Student: A tyrosine follows a proline in an exposed loop at this site on our target, a response regulatory domain-containing protein from Alphaproteobacteria.

The target's sequence is: MAQYAPLKRQIVLVVEDEPILGMAALDMVETAGFEAVEATDATDAIRILEACPDIRTVFTDVDMPRGVDGLKLAALIRERWPPIHIIVTSGKPGMGLMKLPVDCVFFGKPYDEQRVVAEMHRMSRAC

The starting minibinder, 65 residues long, is: PRSAAGLTPADLAHIMRLFELYGGDFNDVLEEVETDPSISPAEAARRWLPRTLLDRRLKRKAAGQ

Computed backbone of the complex, before any changes:
């Protein structure tokens, strides 16, 4: 494969610092037919995005303690990588009432995996 | 803020839903952590994860080598 990579499934970056939720999210994404890459915080997510231009969708928990929260990460991604689709999840009250970045979709915890996957498929067709 | 087990109430609710969906019982995790203070909630949760979710995870890691 030295000449070019074969065509692959779209890549979804999962940003989640809780190990069980991260594992479940990776499984959800792969079962849906996407390739999944994991980041455990915003700094790691930015490093991966800089290294992997093929990422099409970011699924991020905005309740990450310590460091840059997921809403700030979403805003940074929109600024630096405008084509990337952004899905945010949170358990915090009132988060669904906030004005979110363009093309950012919100799911409250606990979320329905089938609905999240349907949104990922809808977003993948919009590319 | 996170609970004493290191989980927010919303994270706990979602984890319990995942255990129910995949045929596990999160109460086994809670009982183990309560009984043995040397075991972290993350370690206990890994022991009790539903088999289907764990098996898929292990196969992905093996293929990624």
């Amino acid at each position: 494969m030295a000449q070019y990579a074969p065509l692959k499934r779209q890549i979804v970056l999962v940003v989640e610092d809780e190990p069980i939720l991260g594992m479940a999210a990776l499984d959800m994404v792969e079962t849906a037919g996407f390739e999944a890459v994991e980041a455990t915080d915003a700094t790691d997510a930015i490093r991966i995005l800089e290294a992997c231009p093929d990422i099409r969708t970011v699924f991020t928990d905005v309740d990450m303690p310590r460091g840059v929260d997921g809403l700030k990460l979403a805003a940074l991604i929109r600024e630096r990588w405008p084509p990337i689709h952004i899905i945010v999840t949170s358990g915090k009250p009132g988060m669904g009432l906030m004005k979110l970045p363009v093309d950012c979709v919100f799911f409250g915890k606990p979320y329905d995996e089938q609905r999240v996957v349907a949104e990922m498929h809808r977003m993948s067709r919009a590319c | 803020p996170r609970s004493a087990a290191g989980l927010t109430p919303a994270d706990l609710a979602h984890i319990m839903r995942l255990f129910e969906l995949y045929g596990g019982d999160f109460n086994d995790v809670l009982e183990e952590v309560e009984t043995d203070p040397s075991i972290s909630p993350a370690e206990a949760a890994r022991r009790w994860l539903p088999r289907t979710l764990l098996d898929r995870r292990l196969k992905r890691k093996a293929a990624g080598q």

Tutor: That is target Y111. All structures and binding outcomes here are computed predictions, not measurements. Each variant is compared with the template, the best design so far, and every mutation is in the binder.

Student: Briefly, what does R57->F in helix 3 do to predicted binding? The start has no reliable placement on the target, so its contacts are unknown.

Tutor: It impairs it. The variant cannot be placed either, so no contact explains why.

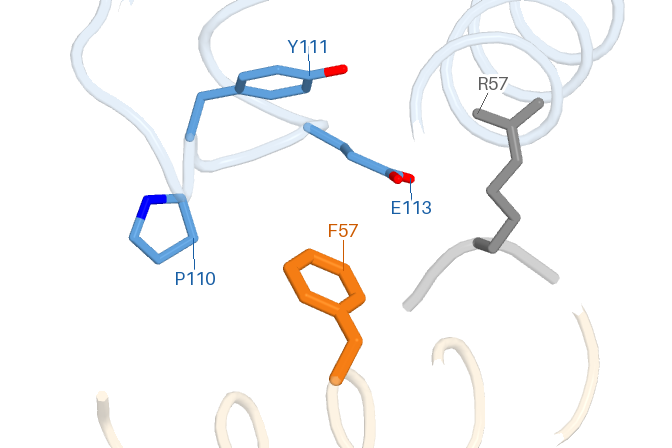
R57->F near target P110, Y111 and E113, with the old binder overlaid on the new pose, the old side chain gray, the new orange and target residues blue. In every panel, a dashed line is a polar contact in that particular model; the text counts only contacts that most of the models share.

Student: With A44->R, also in helix 3, would the binder hold on more firmly?

Tutor: No, less firmly, by prediction. The position of the binder remains uncertain, and so does the cause.

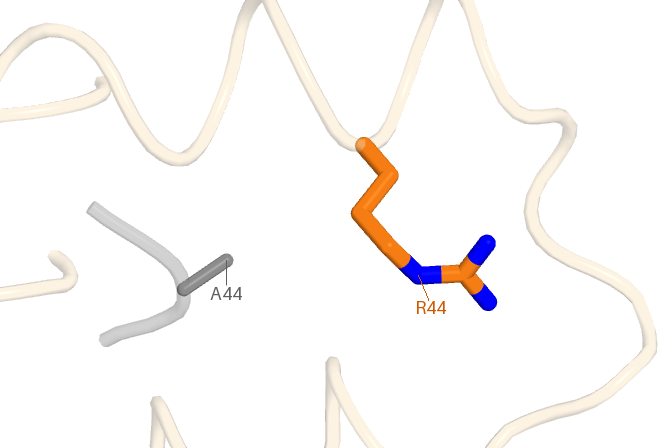
A44->R, with the old binder overlaid on the new pose and no target residue close enough to draw.

Student: Does R57->I represent an improvement?

Tutor: No, a predicted regression, again without dependable contacts. Both hydrophobic replacements fare worse, which may mean this position prefers a polar or charged side chain.

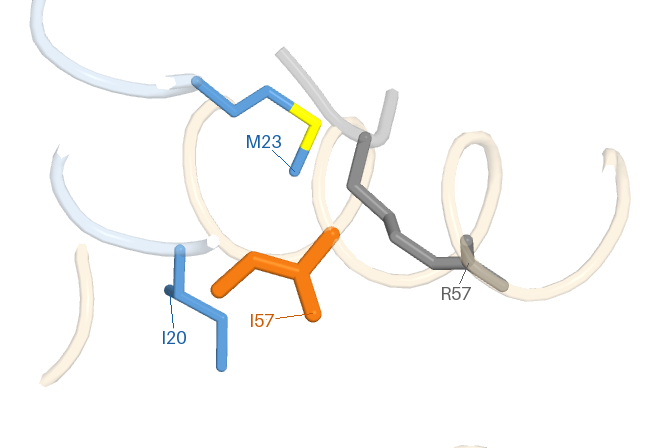
R57->I near target I20 and M23, with the old binder overlaid on the new pose.

Student: Could R60->H, farther along helix 3, give a tighter hold?

Tutor: No, the modelled hold stays similar. Neither design docks convincingly, so this says little about the arginine's role.

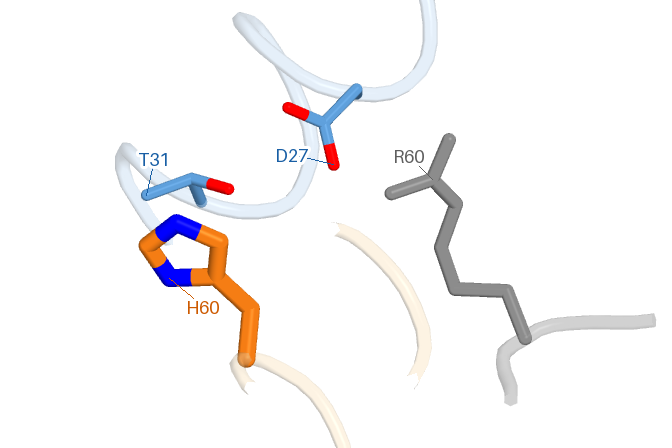
R60->H near target D27 and T31, with the old binder overlaid on the new pose.

Student: Would H14->E/D28->A, in helix 1 and a loop, count as affinity-maturing?

Tutor: No, it erodes predicted affinity. There are no trustworthy contacts, and the two mutations' effects cannot be separated.

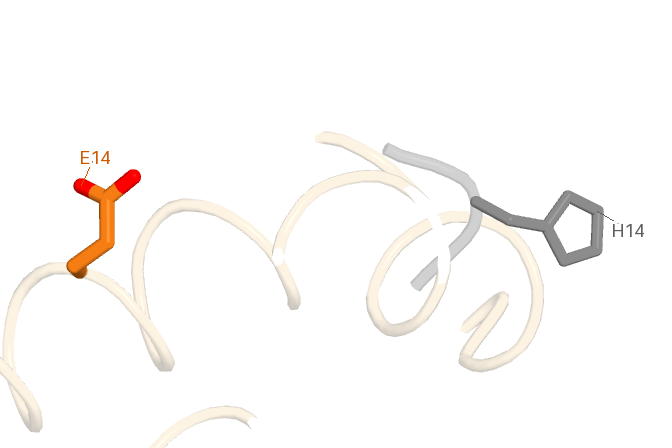
H14->E, with the old binder overlaid on the new pose and no target residue nearby.

Student: Is binding stronger or weaker with L53->H in helix 3?

Tutor: Neither; it is computed to be about equal, and the placement stays unresolved. The start remains the template.

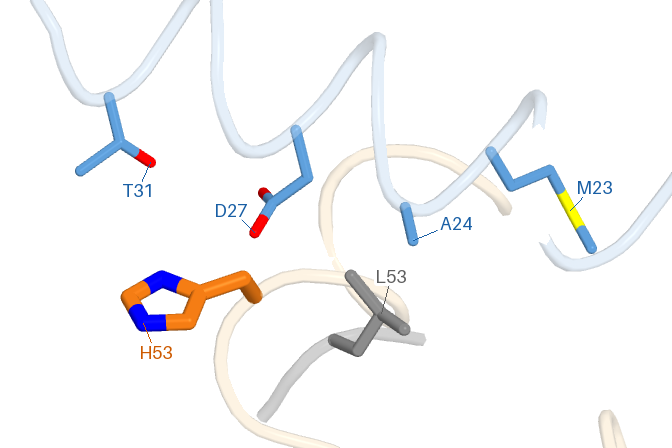
L53->H with target M23, A24, D27 and T31.

Student: What does L12->E/E34->R, in helices 1 and 2, do to binding?

Tutor: It greatly improves predicted binding, and both mutations enter the template. The binder now has a well-defined position, yet neither new residue keeps contact with the target. They may favor the binder's own fold, or losing an exposed leucine may discourage competing orientations. Neither can be credited alone.

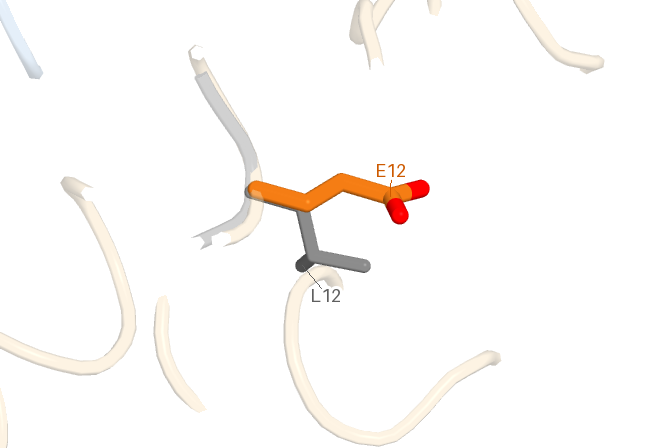
L12->E, with no target residue close enough to draw.

Student: In this template, binder Y22 hydrogen-bonds to target D27. Binder R60 lies against target D27 and E30, forms salt bridges with both, and hydrogen-bonds to T31. Would Y22->R/R60->Y hold more firmly?

Tutor: No, far less firmly in the prediction, which loses its defined placement. Tyrosine cannot supply arginine's charge to those acidic residues, a plausible cause, although the change at position 22 may also matter.

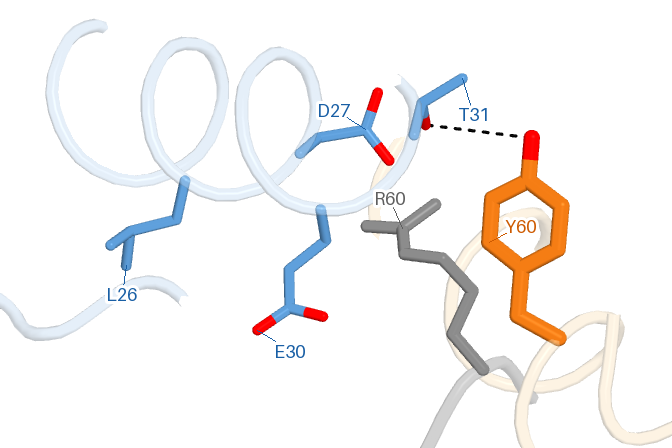
R60->Y with target L26, D27, E30 and T31.

Student: Binder H14 nestles against target L21, P110 and Y111. Is H14->E alone an improvement?

Tutor: No, a large predicted regression, with no reliable docking. A carboxylate is probably costly to strip of water among these largely nonpolar neighbors.

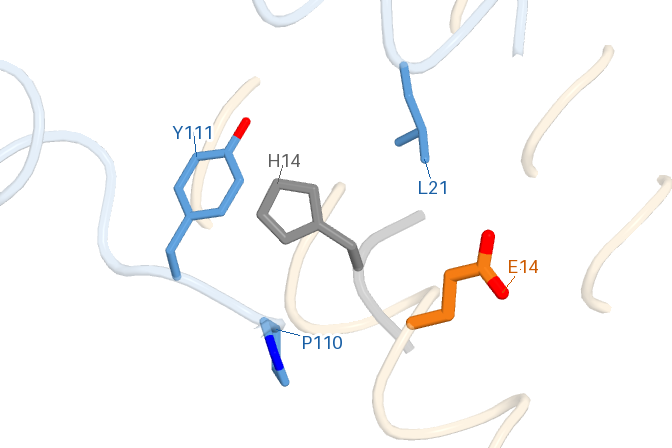
H14->E laid onto the template's pose, with target L21, P110 and Y111.

Student: Could H14->L, facing those same neighbors, tighten the hold?

Tutor: No, the expected hold is much looser and the placement uncertain. Hydrophobicity alone seems insufficient; histidine's flat ring or its polar nitrogens may be needed.

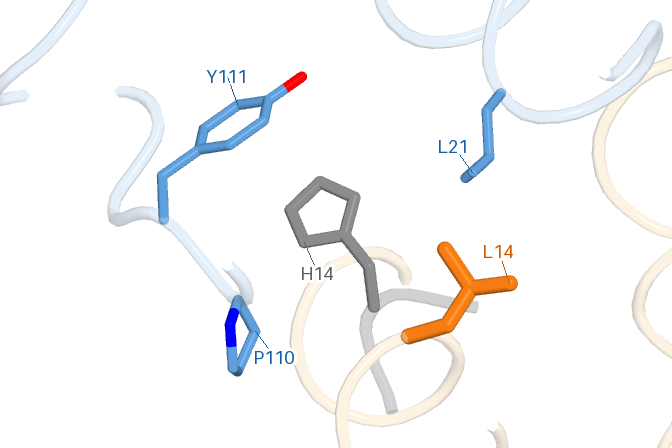
H14->L laid onto the template's pose, with target L21, P110 and Y111.

Student: Binder L18 in helix 1 touches target A24, while R60 engages target D27, E30 and T31. Would L18->M/R60->H mature affinity?

Tutor: No, predicted affinity erodes sharply. Binder M18 still touches A24, but H60 only rests against T31. The lost salt bridges are the likelier cause, as histidine is shorter and mostly uncharged, though methionine may contribute. R60->H perhaps looked neutral earlier because there was no settled interface to damage.

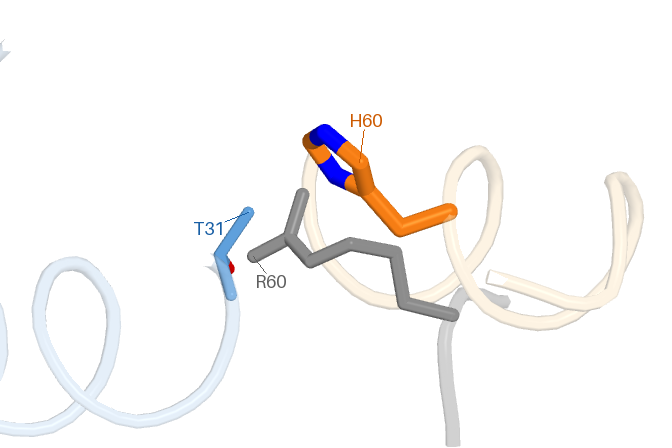
R60->H near target T31, with the old binder overlaid on the new pose.

Student: Binder A10 in helix 1 sits against target G91 and K109, and R60 has its salt bridges. Is A10->T/R60->K stronger or weaker?

Tutor: Much weaker, as modelled, and its contacts cannot be trusted. Branched threonine may crowd a close fit, while lysine keeps the charge but lacks arginine's broad hydrogen-bonding group. Either could be responsible.

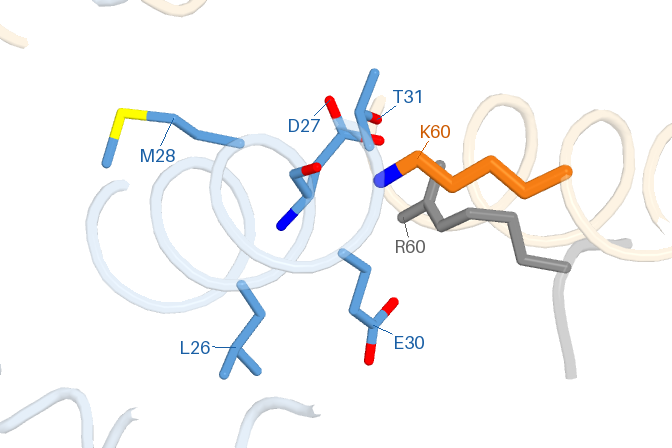
R60->K laid onto the template's pose, with target L26, D27, M28, E30 and T31.

Student: Binder R17 in helix 1 leans on target P110. How does R17->N affect binding?

Tutor: It improves predicted binding and joins the template. N17 hydrogen-bonds to the backbone of target Y111. Elsewhere, binder Y22 gains a hydrogen bond to target E113, while binder L18 loses contact with target A24. The short amide probably suits the distance to the loop's backbone better than a long, flexible arginine.

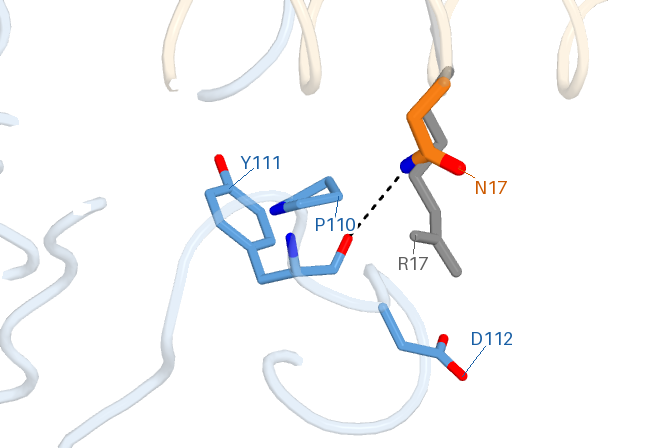
R17->N with target P110, Y111 and D112.

Student: Binder Y22, in helix 1, now hydrogen-bonds to both target D27 and E113. Would Y22->N hold on more firmly?

Tutor: No, it is predicted to hold far less firmly. N22 makes no lasting contact, presumably being too short. Binder R56 and R57 gain salt bridges to target E113 and D27, respectively, but binder L53 and R56 lose their packing against D27, as does R60 against target E30. The new charge pairs apparently do not compensate.

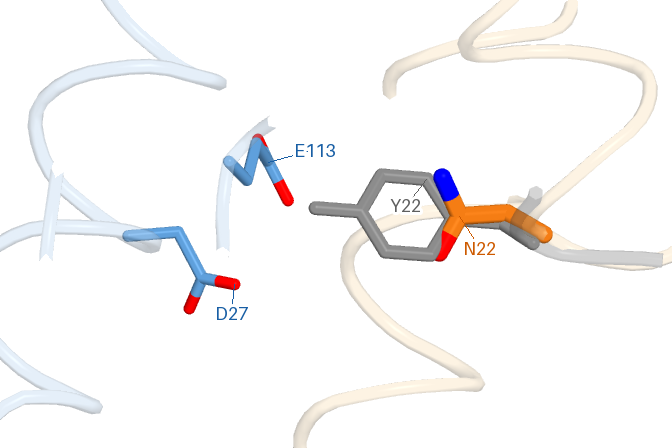
Y22->N with target D27 and E113.

Student: Binder L53 lies across target M23, A24 and D27. Does L53->E improve binding?

Tutor: No, it is a severe computed regression, leaving no clear binding position. Glutamate would put charge on a nonpolar patch and might repel D27. Histidine was tolerated here, but only in a design already lacking a defined interface.

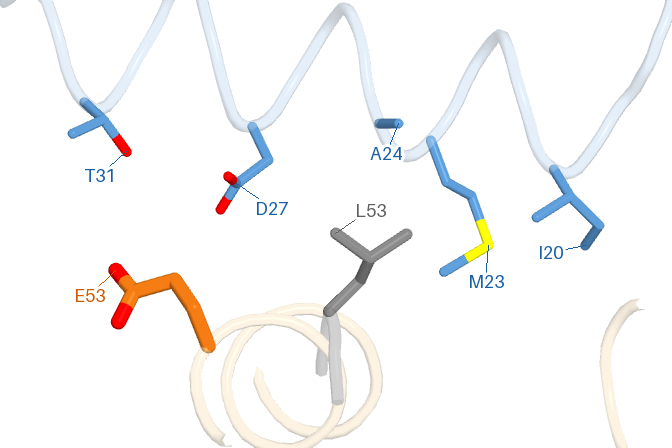
L53->E laid onto the template's pose, with target I20, M23, A24, D27 and T31.

Student: Binder H14 now touches target P110 and Y111 and hydrogen-bonds to the latter's backbone. Could H14->W give a tighter hold?

Tutor: No, a far looser one by prediction, with uncertain docking. Tryptophan may be too bulky. Together with glutamate and leucine, it suggests that this spot wants a compact, polar ring.

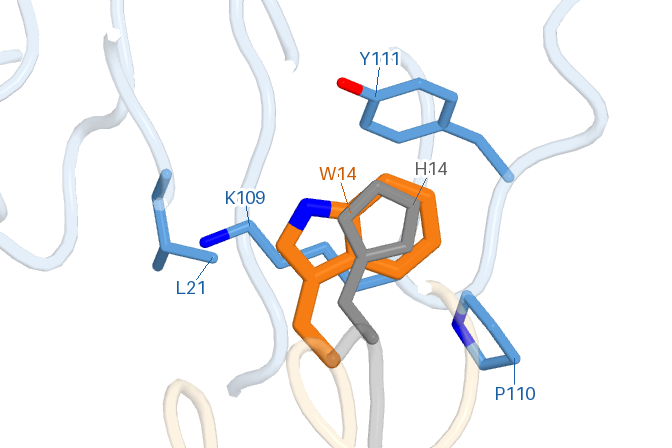
H14->W with target L21, K109, P110 and Y111.

Student: Binder A10 meets target G91 and K109, and the binder's own L21, in helix 1, meets target E113. Is A10->R/L21->I affinity-maturing?

Tutor: No, expected affinity falls steeply, and no dependable arrangement emerges. Arginine could crowd G91 and repel K109, but isoleucine's branching near the backbone could also disturb the helix.

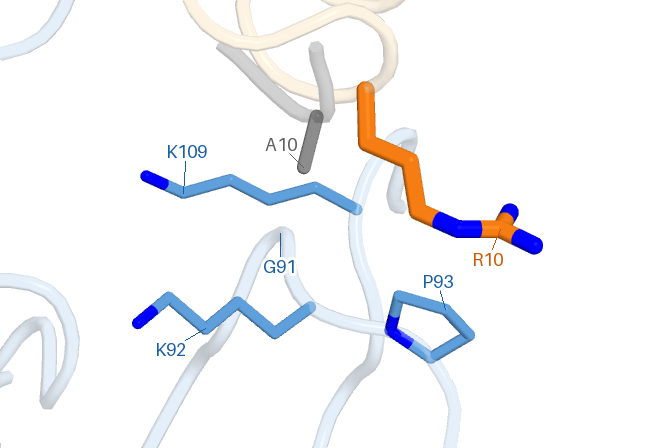
A10->R with target G91, K92, P93 and K109.

Student: Binder L30 sits in a loop without any persistent target contact. Is L30->P stronger or weaker?

Tutor: Stronger in the prediction, so it is kept. P30 makes no persistent contact either, so direct contacts do not explain the gain. Proline may stiffen the loop and help position the helices.

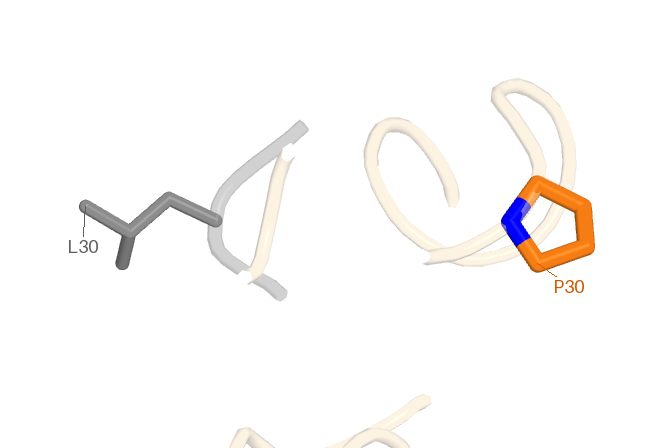
L30->P, with the old binder overlaid on the new pose and no target residue nearby.

Student: Which design comes out best overall?

Tutor: The one carrying L12->E/R17->N/L30->P/E34->R. It is predicted to bind far better than the start, with a confidently modelled interface.

Its sequence is: PRSAAGLTPADEAHIMNLFELYGGDFNDVPEEVRTDPSISPAEAARRWLPRTLLDRRLKRKAAGQ

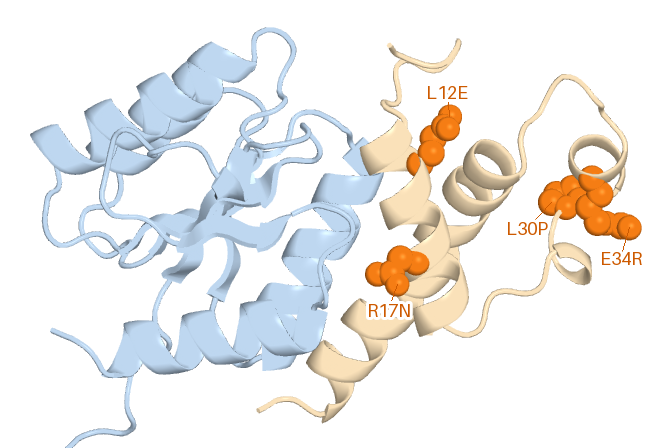
The whole final complex, with the target pale blue, the binder pale orange and side chains that differ from the start as orange spheres.

Student: What does this target want from a binder?

Tutor: The predictions favor an interface carried by helices 1 and 3. On helix 1, they favor small A10 against target G91 and K109, compact H14 against target P110 and Y111, the short amide of N17 at Y111's backbone, and Y22 reaching target D27 with its hydroxyl. Binder D11 adds a salt bridge to target K109, despite lying near acidic target D61, while binder I15 and L18 cover target L21 and A24.

On helix 3, they favor nonpolar L49, P50 and L53 over the patch formed by target I20, M23 and A24. Arginines flank it: binder R46 pairs with target E18, R56 with D27, and R60 with D27 and E30. Single mutations support the choices at binder positions 14, 17, 22 and 53. The case for 10 and 60 rests on paired mutations, and the rest mainly on modelled contacts.

The predictions argue against acids on the nonpolar patches, extra bulk in the close fits, and shorter side chains where the binder reaches for the target's carboxylates. They also reward changes away from the interface, such as the E12 and R34 combination and the loop proline, possibly because these help the binder present its helices.